The target is the NifB/NifX family molybdenum-iron cluster-binding protein from Gudongella oleilytica.

Target sequence: MRIGIPAEVKDINGPVSNNFGRTQYYFIYDDSNENYEFISNDAANSQGGAGVKAAQLVVDSKAEIVITPQLGENAAAVLNAANVQIYKCEDGTLMENIKLLKDGRLTLLSSIHKGYHGH

Starting minibinder sequence: QQLSEEEIKKIIKLLKEMLAEAEAEAKKNGGAKRRLRVRMIRRLLARAIALLLEKAEEEEHHHHHQ

Modelled complex:
């Protein structure tokens, strides 16, 4: 299970970034082996489409889950197409949010997802 | 640009049809190979949707600045 989280600093005890599309890094955590990496977000300074480009970057990293405070509709469309599950982060660090996810204490980010049974 | 917005839309429609077939097959027969195929098609679909959204946004941004 690979988990992506927006991060401003390369510190596993650092905070979740509140800007999914323009964050400096994505923290990519592999729960199967507890390995991780920080990938740079080259879309952070884009004139437009940062959310879409960022979502594609996260999909390309093979993340299956995203934890974020919020997410734009276009970024959500890209993540949903790849079947990436999107959870709302809680206050705390990157690793604290990983633990909350593993304990089943995070909730789905419901406010941006139109795919909820609308067909 | 190599692909038009309409060509990208046709690719998305094809990928959605392929995805529906792959998901049905994975549910019916299971197995890691079938689940891998579903994930691969979903990644292709995500890329195609990203291309479509980026193209629409670039055209809107270009017209807005003129």
């Amino acid at each position: 299970m690979r988990i992506g989280i927006p991060a401003e600093v390369k510190d596993i005890n650092g905070p979740v970034s509140n800007n999914f599309g323009r964050t400096q890094y994505y923290f990519i955590y592999d729960d199967s082996n507890e390995n991780y990496e920080f990938i740079s977000n080259d879309a952070a300074n884009s004139q437009g489409g940062a959310g879409v480009k960022a979502a594609q970057l996260v999909v390309d990293s093979k993340a299956e889950i995203v934890i974020t405070p919020q997410l734009g509709e276009n970024a959500a469309a890209v993540l949903n197409a790849a079947n990436v599950q999107i959870y709302k982060c809680e206050d705390g660090t990157l690793m604290e949010n990983i633990k909350l996810l593993k304990d089943g204490r995070l909730t789905l980010l419901s406010s941006i997802h139109k795919g909820y049974h609308g067909h | 640009q190599q692909l038009s917005e309409e060509e990208i839309k046709k690719i998305i429609k094809l990928l959605k049809e392929m995805l529906a077939e792959a998901e049905a097959e994975a549910k019916k027969n299971g197995g890691a190979k079938r689940r891998l195929r579903v994930r691969m098609i979903r990644r292709l679909l995500a890329r195609a949707i990203a291309l479509l959204l980026e193209k629409a946004e670039e055209e809107e941004h270009h017209h807005h600045h003129q």

All structures and outcomes here are computed, with each effect drawn from comparing predicted interfaces rather than from measurement.

The binder's Glu54, on its second helix, rests against the target's Val52 and Lys53. Does changing glutamate 54 to leucine hurt or help binding?

Prediction: It helps greatly, and this design becomes the current lead. Leu54 keeps those neighbors and adds the target's Gly49, while the binder's Arg43 settles against the target's Val59 and Lys62. Leucine probably suits this largely nonpolar patch better than a carboxylate, which is costly to shield from water.

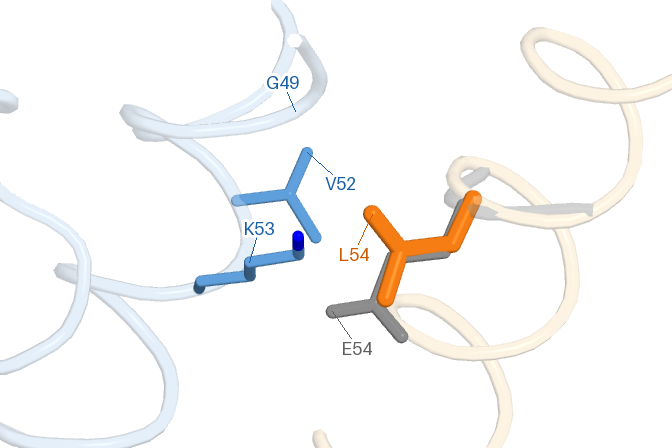
Glutamate 54 to leucine beside the target's Gly49, Val52 and Lys53, with the old side chain gray, the new one orange and target residues blue. Dashes in these pictures mark polar contacts in a single prediction; the text follows the consensus of the predictions, so the two can differ.

The binder's Leu19 and Arg39 have no steady target contact, and Ile49 only grazes the target's Val78 and Ala81. Do leucine 19 to isoleucine, arginine 39 to lysine and isoleucine 49 to valine make a weaker binder?

Prediction: A stronger one, in fact, and all three substitutions pass into the current lead. Lys39 forms a salt bridge with the target's Glu64, Val49 nestles against Ala77, Val78 and Ala81, and the binder's Ala46 reaches the target's Val59. Ile19 makes no lasting contact. The charge pair or the snugger fit could explain the gain, but neither is tested alone.

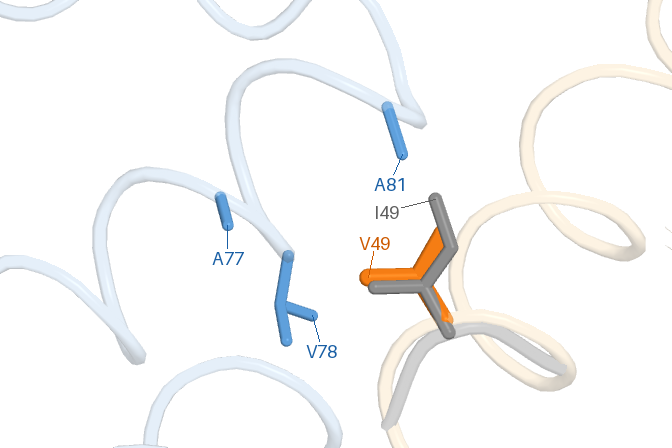
Isoleucine 49 to valine, with the target's Ala77, Val78 and Ala81.

The binder's Glu57 touches the target's Gly48 and hydrogen-bonds to the Gly49 backbone, while Lys16 and Leu51 lack steady contacts. What is the call on lysine 16 to glutamine, leucine 51 to alanine and glutamate 57 to aspartate: keep, cut or indifferent?

Prediction: Indifferent; binding is about flat, so the current lead stands. Gln16 and Ala51 stay off the target. The shorter Asp57 only brushes the glycines and loses the hydrogen bond, which suggests that bond is dispensable.

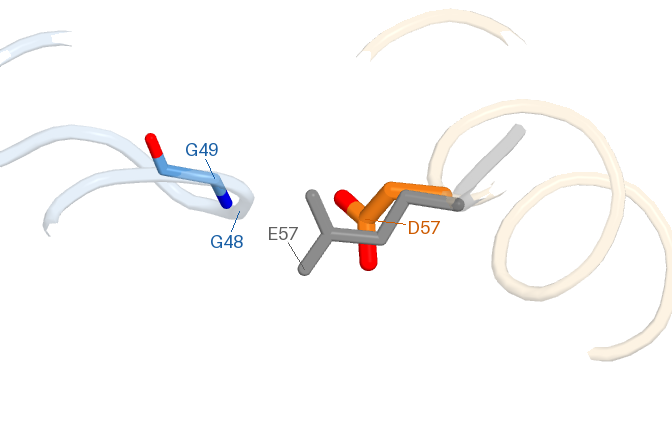
Glutamate 57 to aspartate, with the target's Gly48 and Gly49.

The binder's Lys39 pairs with the target's Glu64, Leu45 touches Ala81, and Leu54 covers Gly49, Val52 and Lys53. Do lysine 39 to tryptophan, leucine 45 to methionine and leucine 54 to arginine improve on the current lead?

Prediction: No, this is a poorer binder, and it is dropped. The pose shifts: Trp39 trades the salt bridge for contact with the target's Asp60, Lys62 and Val59 backbone, Met45 stays on Ala81, and Arg54 loses its hold. The binder's Arg43 leaves the target's Val59 and Lys62 to pair with Asp60. New polar contacts apparently cannot offset the losses, plausibly including leucine's nonpolar fit.

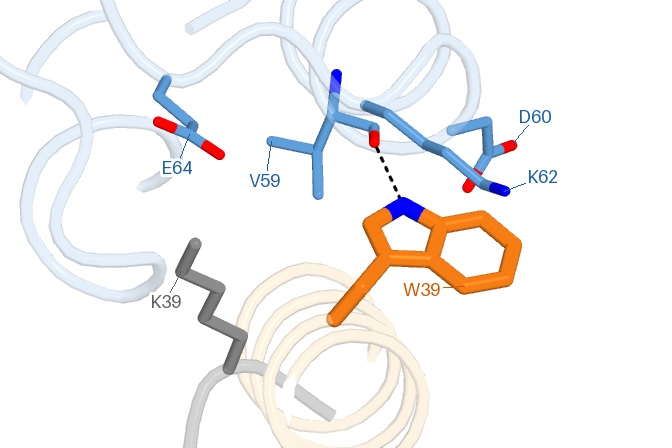
Lysine 39 to tryptophan, with the target's Val59, Asp60, Lys62 and Glu64.

The binder's Arg42 hydrogen-bonds to the target's Ala81 backbone and lies against Ala82 and Asn83. Where does arginine 42 to tyrosine belong: stronger binder, weaker binder or no change?

Prediction: No real change, so arginine stays. Tyr42 loses the hydrogen bond but still covers the target's Ala82 and Asn83, so a ring seems an adequate substitute.

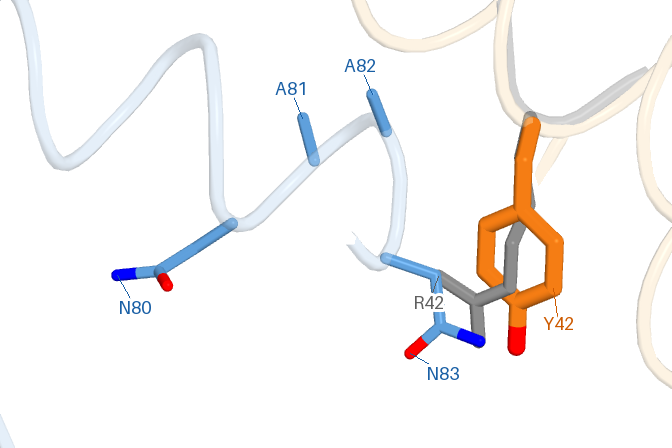
Arginine 42 to tyrosine, with the target's Asn80, Ala81, Ala82 and Asn83.

The binder's Leu14, on its first helix, has no steady target contact. Does leucine 14 to threonine leave binding unchanged?

Prediction: Yes, essentially, and leucine is retained. Thr14 also stays clear of the target. A hydrogen bond appears between the binder's Glu57 and the target's Asn74, without evident benefit.

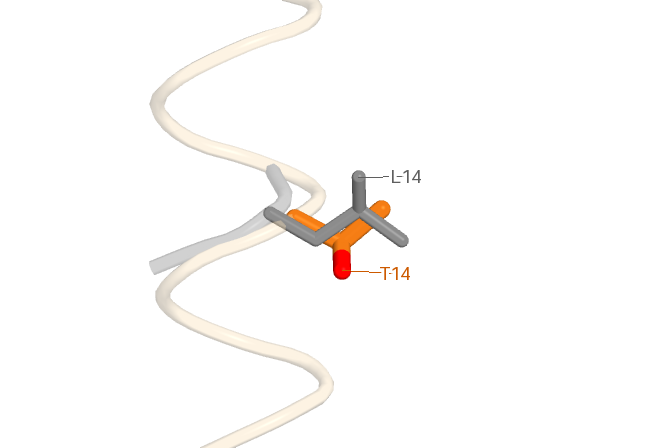
Leucine 14 to threonine, with no target residue near enough to draw.

The binder's Lys39 pairs with the target's Glu64, Arg42 spans Ala81 to Asn83, and Leu45 touches Ala81. Do lysine 39 to arginine, arginine 42 to phenylalanine and leucine 45 to glutamine hurt or help?

Prediction: Neither, and the current lead stays. Arg39 touches the target's Glu64 without a salt bridge, Phe42 covers Ala82 and Asn83, and Gln45 now supplies the hydrogen bond to the Ala81 backbone. The binder's Val49 loses the target's Ala77. These positions seem tolerant, though gains and losses may cancel.

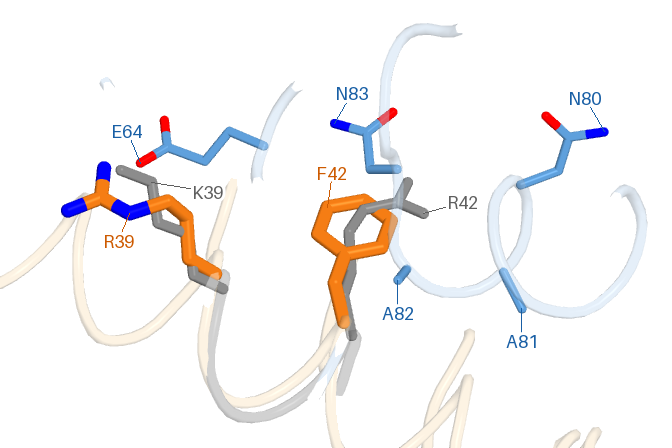
Arginine 42 to phenylalanine and lysine 39 to arginine, with the target's Glu64 and Asn80 through Asn83.

The binder's Glu25, on the first helix, makes no lasting target contact. Does glutamate 25 to arginine weaken binding?

Prediction: Not weaker, just about equivalent, and it is not adopted. Arg25 finds no partner on the target either, which probably explains why reversing the charge matters so little.

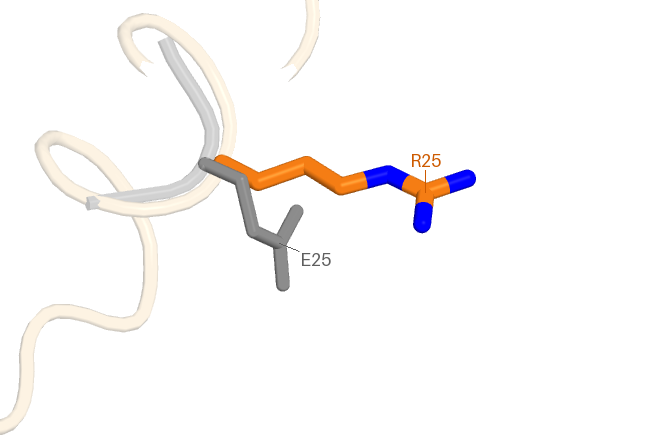
Glutamate 25 to arginine, with no target residue within drawing range.

The binder's Arg43 lies along the target's Val59 and Lys62, Arg47 forms a salt bridge with Asp60, and Ala50 touches Val78. Are arginine 43 to isoleucine, arginine 47 to tyrosine and alanine 50 to asparagine a keep, a cut or a matter of indifference?

Prediction: Cut; binding worsens sharply. Ile43 keeps the same neighbors, but Tyr47 meets the target's Gln56 instead of Asp60, and Asn50 leaves Val78 for Val52, hydrogen-bonding to its backbone. The binder's Ala46 loses the target's Ala81. The missing salt bridge and a larger, polar residue in a tight spot are both plausible causes.

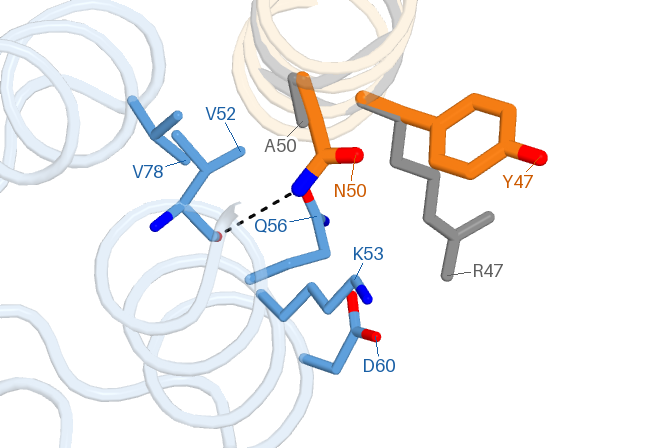
Alanine 50 to asparagine and arginine 47 to tyrosine, with the target's Val52, Lys53, Gln56, Asp60 and Val78.

The binder's Ala46 sits among the target's Val59, Ala81 and Ala82, with Lys39 on Glu64 and Arg42 on Ala81 to Asn83. Do lysine 39 to tryptophan, arginine 42 to phenylalanine and alanine 46 to asparagine give a better binder than the current lead?

Prediction: No, a much poorer one, which is discarded. Trp39 has no steady contact and Phe42 keeps only the target's Asn83. Asn46 hydrogen-bonds to the target's Gln56 and Val78 backbone, but the binder's Arg43 and Val49 lose nonpolar contacts. Phe42 was tolerated earlier, so suspicion falls on crowding at 46 or on the tryptophan.

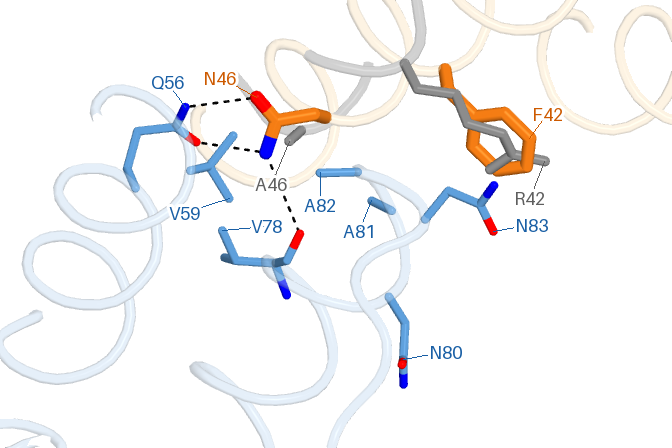
Alanine 46 to asparagine and arginine 42 to phenylalanine, with the target's Gln56, Val59, Val78 and Asn80 through Asn83.

The binder's Lys10, on the first helix, has no steady target contact. Which bin takes lysine 10 to glycine: stronger, weaker or no change?

Prediction: No appreciable change, and lysine remains. Gly10 is also out of contact. Glycine can loosen a helix, but no cost shows at this interface.

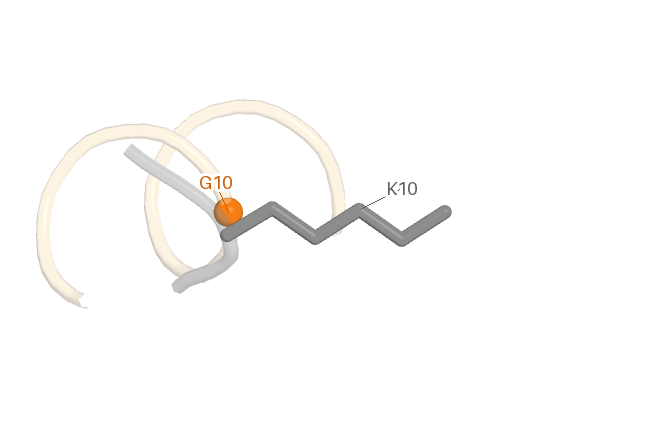
Lysine 10 to glycine, with no target residue close enough to show.

The binder's Arg43 touches the target's Val59 and Lys62, Arg47 pairs with Asp60, and Leu53 rests on Val52 and Asn74. Do arginine 43 to glutamate, arginine 47 to aspartate and leucine 53 to glutamate leave binding unchanged?

Prediction: No, binding falls steeply, and the design is set aside. The model cannot place this binder reliably, so its contacts are unknown. In the old arrangement, Asp47 would face the like charge of the target's Asp60 and Glu53 would bring charge against Val52; either could be damaging.

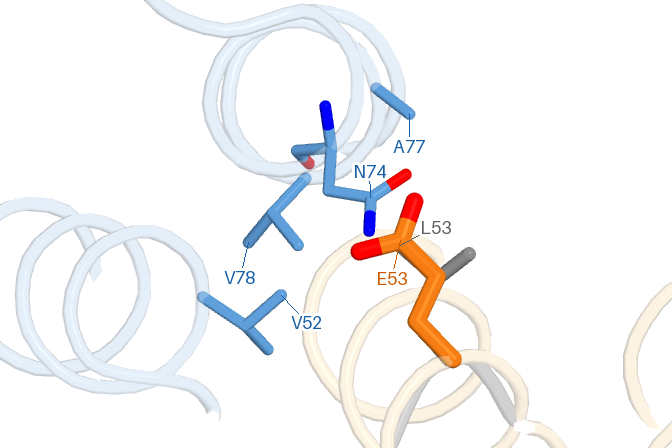
Leucine 53 to glutamate, laid onto the current lead's pose, with the target's Val52, Asn74, Ala77 and Val78.

The binder's Arg42 spans the target's Ala81 to Asn83, Arg43 touches Val59 and Lys62, and Ala46 fits against Val59, Ala81 and Ala82. Do arginine 42 to tryptophan, arginine 43 to lysine and alanine 46 to valine hurt or help?

Prediction: They hurt badly and are not kept. No trustworthy binding arrangement emerges, so contacts cannot explain the loss. Branched valine may be too bulky for alanine's niche, though the other substitutions could contribute.

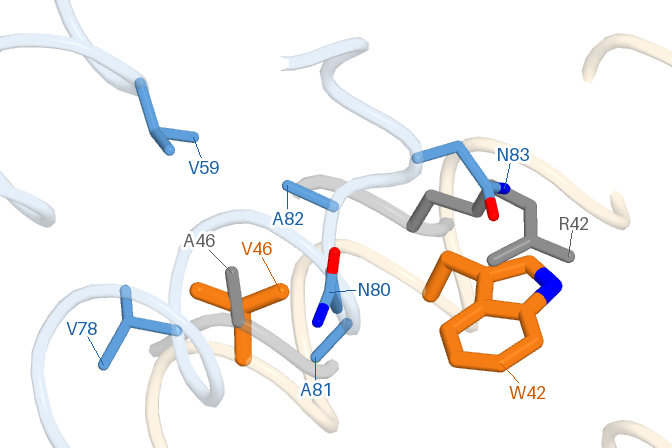
Alanine 46 to valine and arginine 42 to tryptophan, with the target's Val59, Val78 and Asn80 through Asn83.

The binder's Lys39 pairs with the target's Glu64, Arg43 lines Val59 and Lys62, and Leu53 covers Val52 and Asn74. Do lysine 39 to tryptophan, arginine 43 to aspartate and leucine 53 to asparagine make a weaker binder?

Prediction: Yes, far weaker, and the current lead holds. The binder's placement is again uncertain. Removing positive charges near the target's Asp60 and Glu64 may matter, as may losing leucine's nonpolar surface.

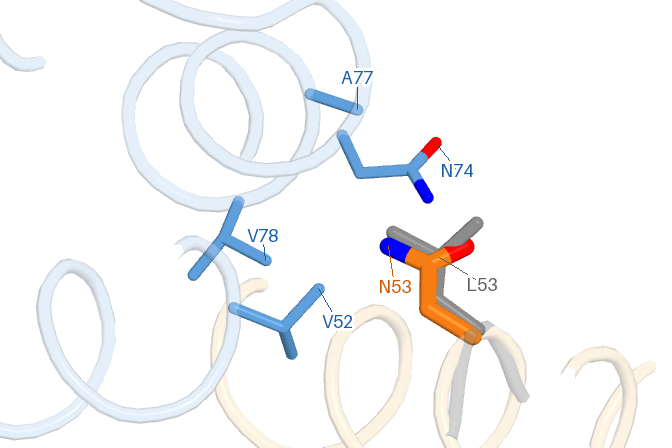
Leucine 53 to asparagine, superposed on the current lead's pose, with the target's Val52, Asn74, Ala77 and Val78.

The binder's Arg43 meets the target's Val59 and Lys62, Leu45 meets Ala81, and Leu54 covers Gly49, Val52 and Lys53. What is the call on arginine 43 to leucine, leucine 45 to glutamine and leucine 54 to valine: keep, cut or indifferent?

Prediction: Cut; binding is much worse. Leu43 hardly reaches its neighbors, Val54 retains only the target's Val52, and Gln45 stays on Ala81. The binder's Arg42 loses its hydrogen bond, and Ala46 parts from the target's Val59. Since Gln45 was tolerated earlier, shorter reach at 43 or 54 is the likelier cause.

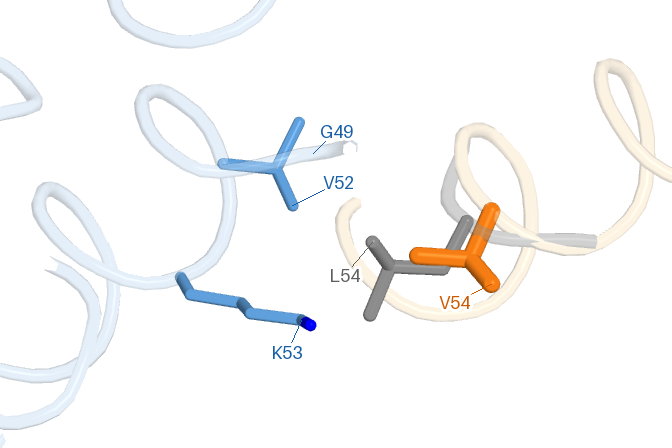
Leucine 54 to valine, with the target's Gly49, Val52 and Lys53.

The binder's Arg42 and Leu45 both contact the target's Ala81, with Arg42 extending to Ala82 and Asn83, while Arg43 touches Val59 and Lys62. Do arginine 42 to leucine, arginine 43 to serine and leucine 45 to phenylalanine outdo the current lead?

Prediction: No, binding is far poorer, and they are left behind. Leu42 and Phe45 stay in contact, but Ser43 does not. The binder's Ala46 loses the target's Val59, and Val49 loses Ala77 and Val78. Serine may be too short to steady the helix against the target, or phenylalanine may wedge it away.

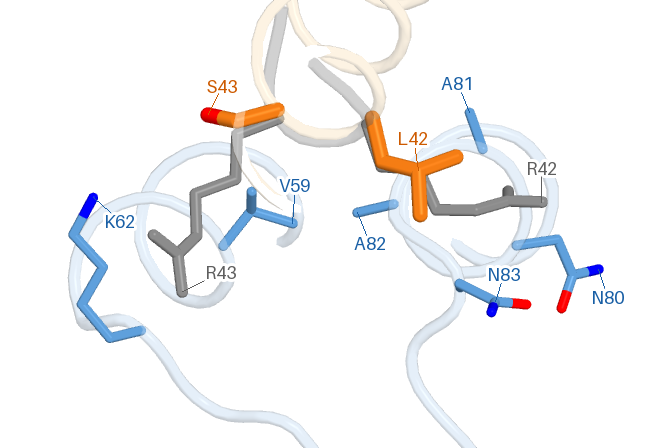
Arginine 42 to leucine and arginine 43 to serine, with the target's Val59, Lys62 and Asn80 through Asn83.

The binder's Arg42 bonds to the target's Ala81 backbone and rests on Ala82 and Asn83. Does arginine 42 to glutamine sort as stronger, weaker or no change?

Prediction: No change to speak of, so arginine stays. Gln42 keeps the target's Ala82 and Asn83 without the hydrogen bond. As with tyrosine, neither that bond nor the charge seems necessary.

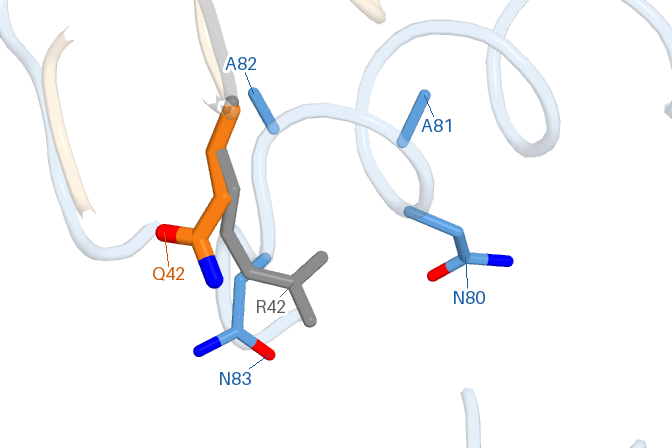
Arginine 42 to glutamine, with the target's Asn80, Ala81, Ala82 and Asn83.

The best design overall carries glutamate 54 to leucine, leucine 19 to isoleucine, arginine 39 to lysine and isoleucine 49 to valine. It is predicted to bind far better than the starting design, with a confidently modelled interface.

Final sequence: QQLSEEEIKKIIKLLKEMIAEAEAEAKKNGGAKRRLRVKMIRRLLARAVALLLLKAEEEEHHHHHQ

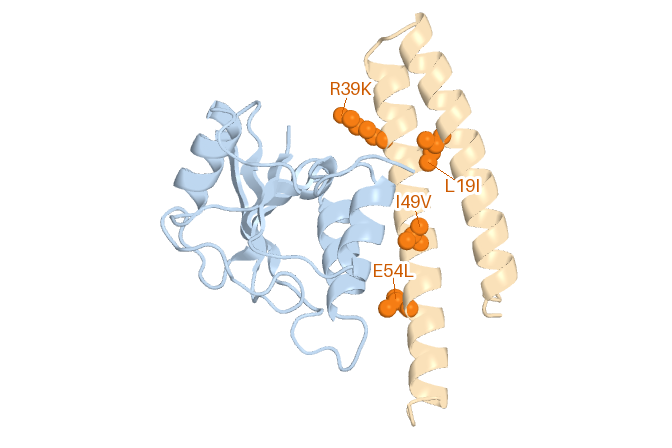
The whole final complex, with the target pale blue, the binder pale orange and side chains that differ from the start as orange spheres.

The predictions favor a binder whose second helix lays a nonpolar face against this target. Leucine at 54, over the target's Gly49, Val52 and Lys53, is the clearest gain, and Leu53 sits beside it on the target's Val52 and Asn74. Small residues, the binder's Ala46, Val49 and Ala50, appear to suit the close approach to the target's Val59, Ala77, Val78, Ala81 and Ala82.

Alongside that face, the predictions favor long, positive side chains: the binder's Arg47 paired with the target's Asp60, Arg43 along Val59 and Lys62, and less decisively Lys39 near Glu64. Every design that replaces Arg43 fares far worse, even with lysine. Binder position 42 is permissive, 45 and 57 appear to allow some variation, and the first-helix changes tested alone make little difference.

The changes to avoid are larger residues at binder positions 46 and 50, polar ones at 53, charged or shorter ones at 54, tryptophan at 39, and loss of arginine at 43 or 47. Apart from the glutamate-leucine comparison at 54, these warnings come from combined substitutions, so each position's share of the predicted loss remains an inference.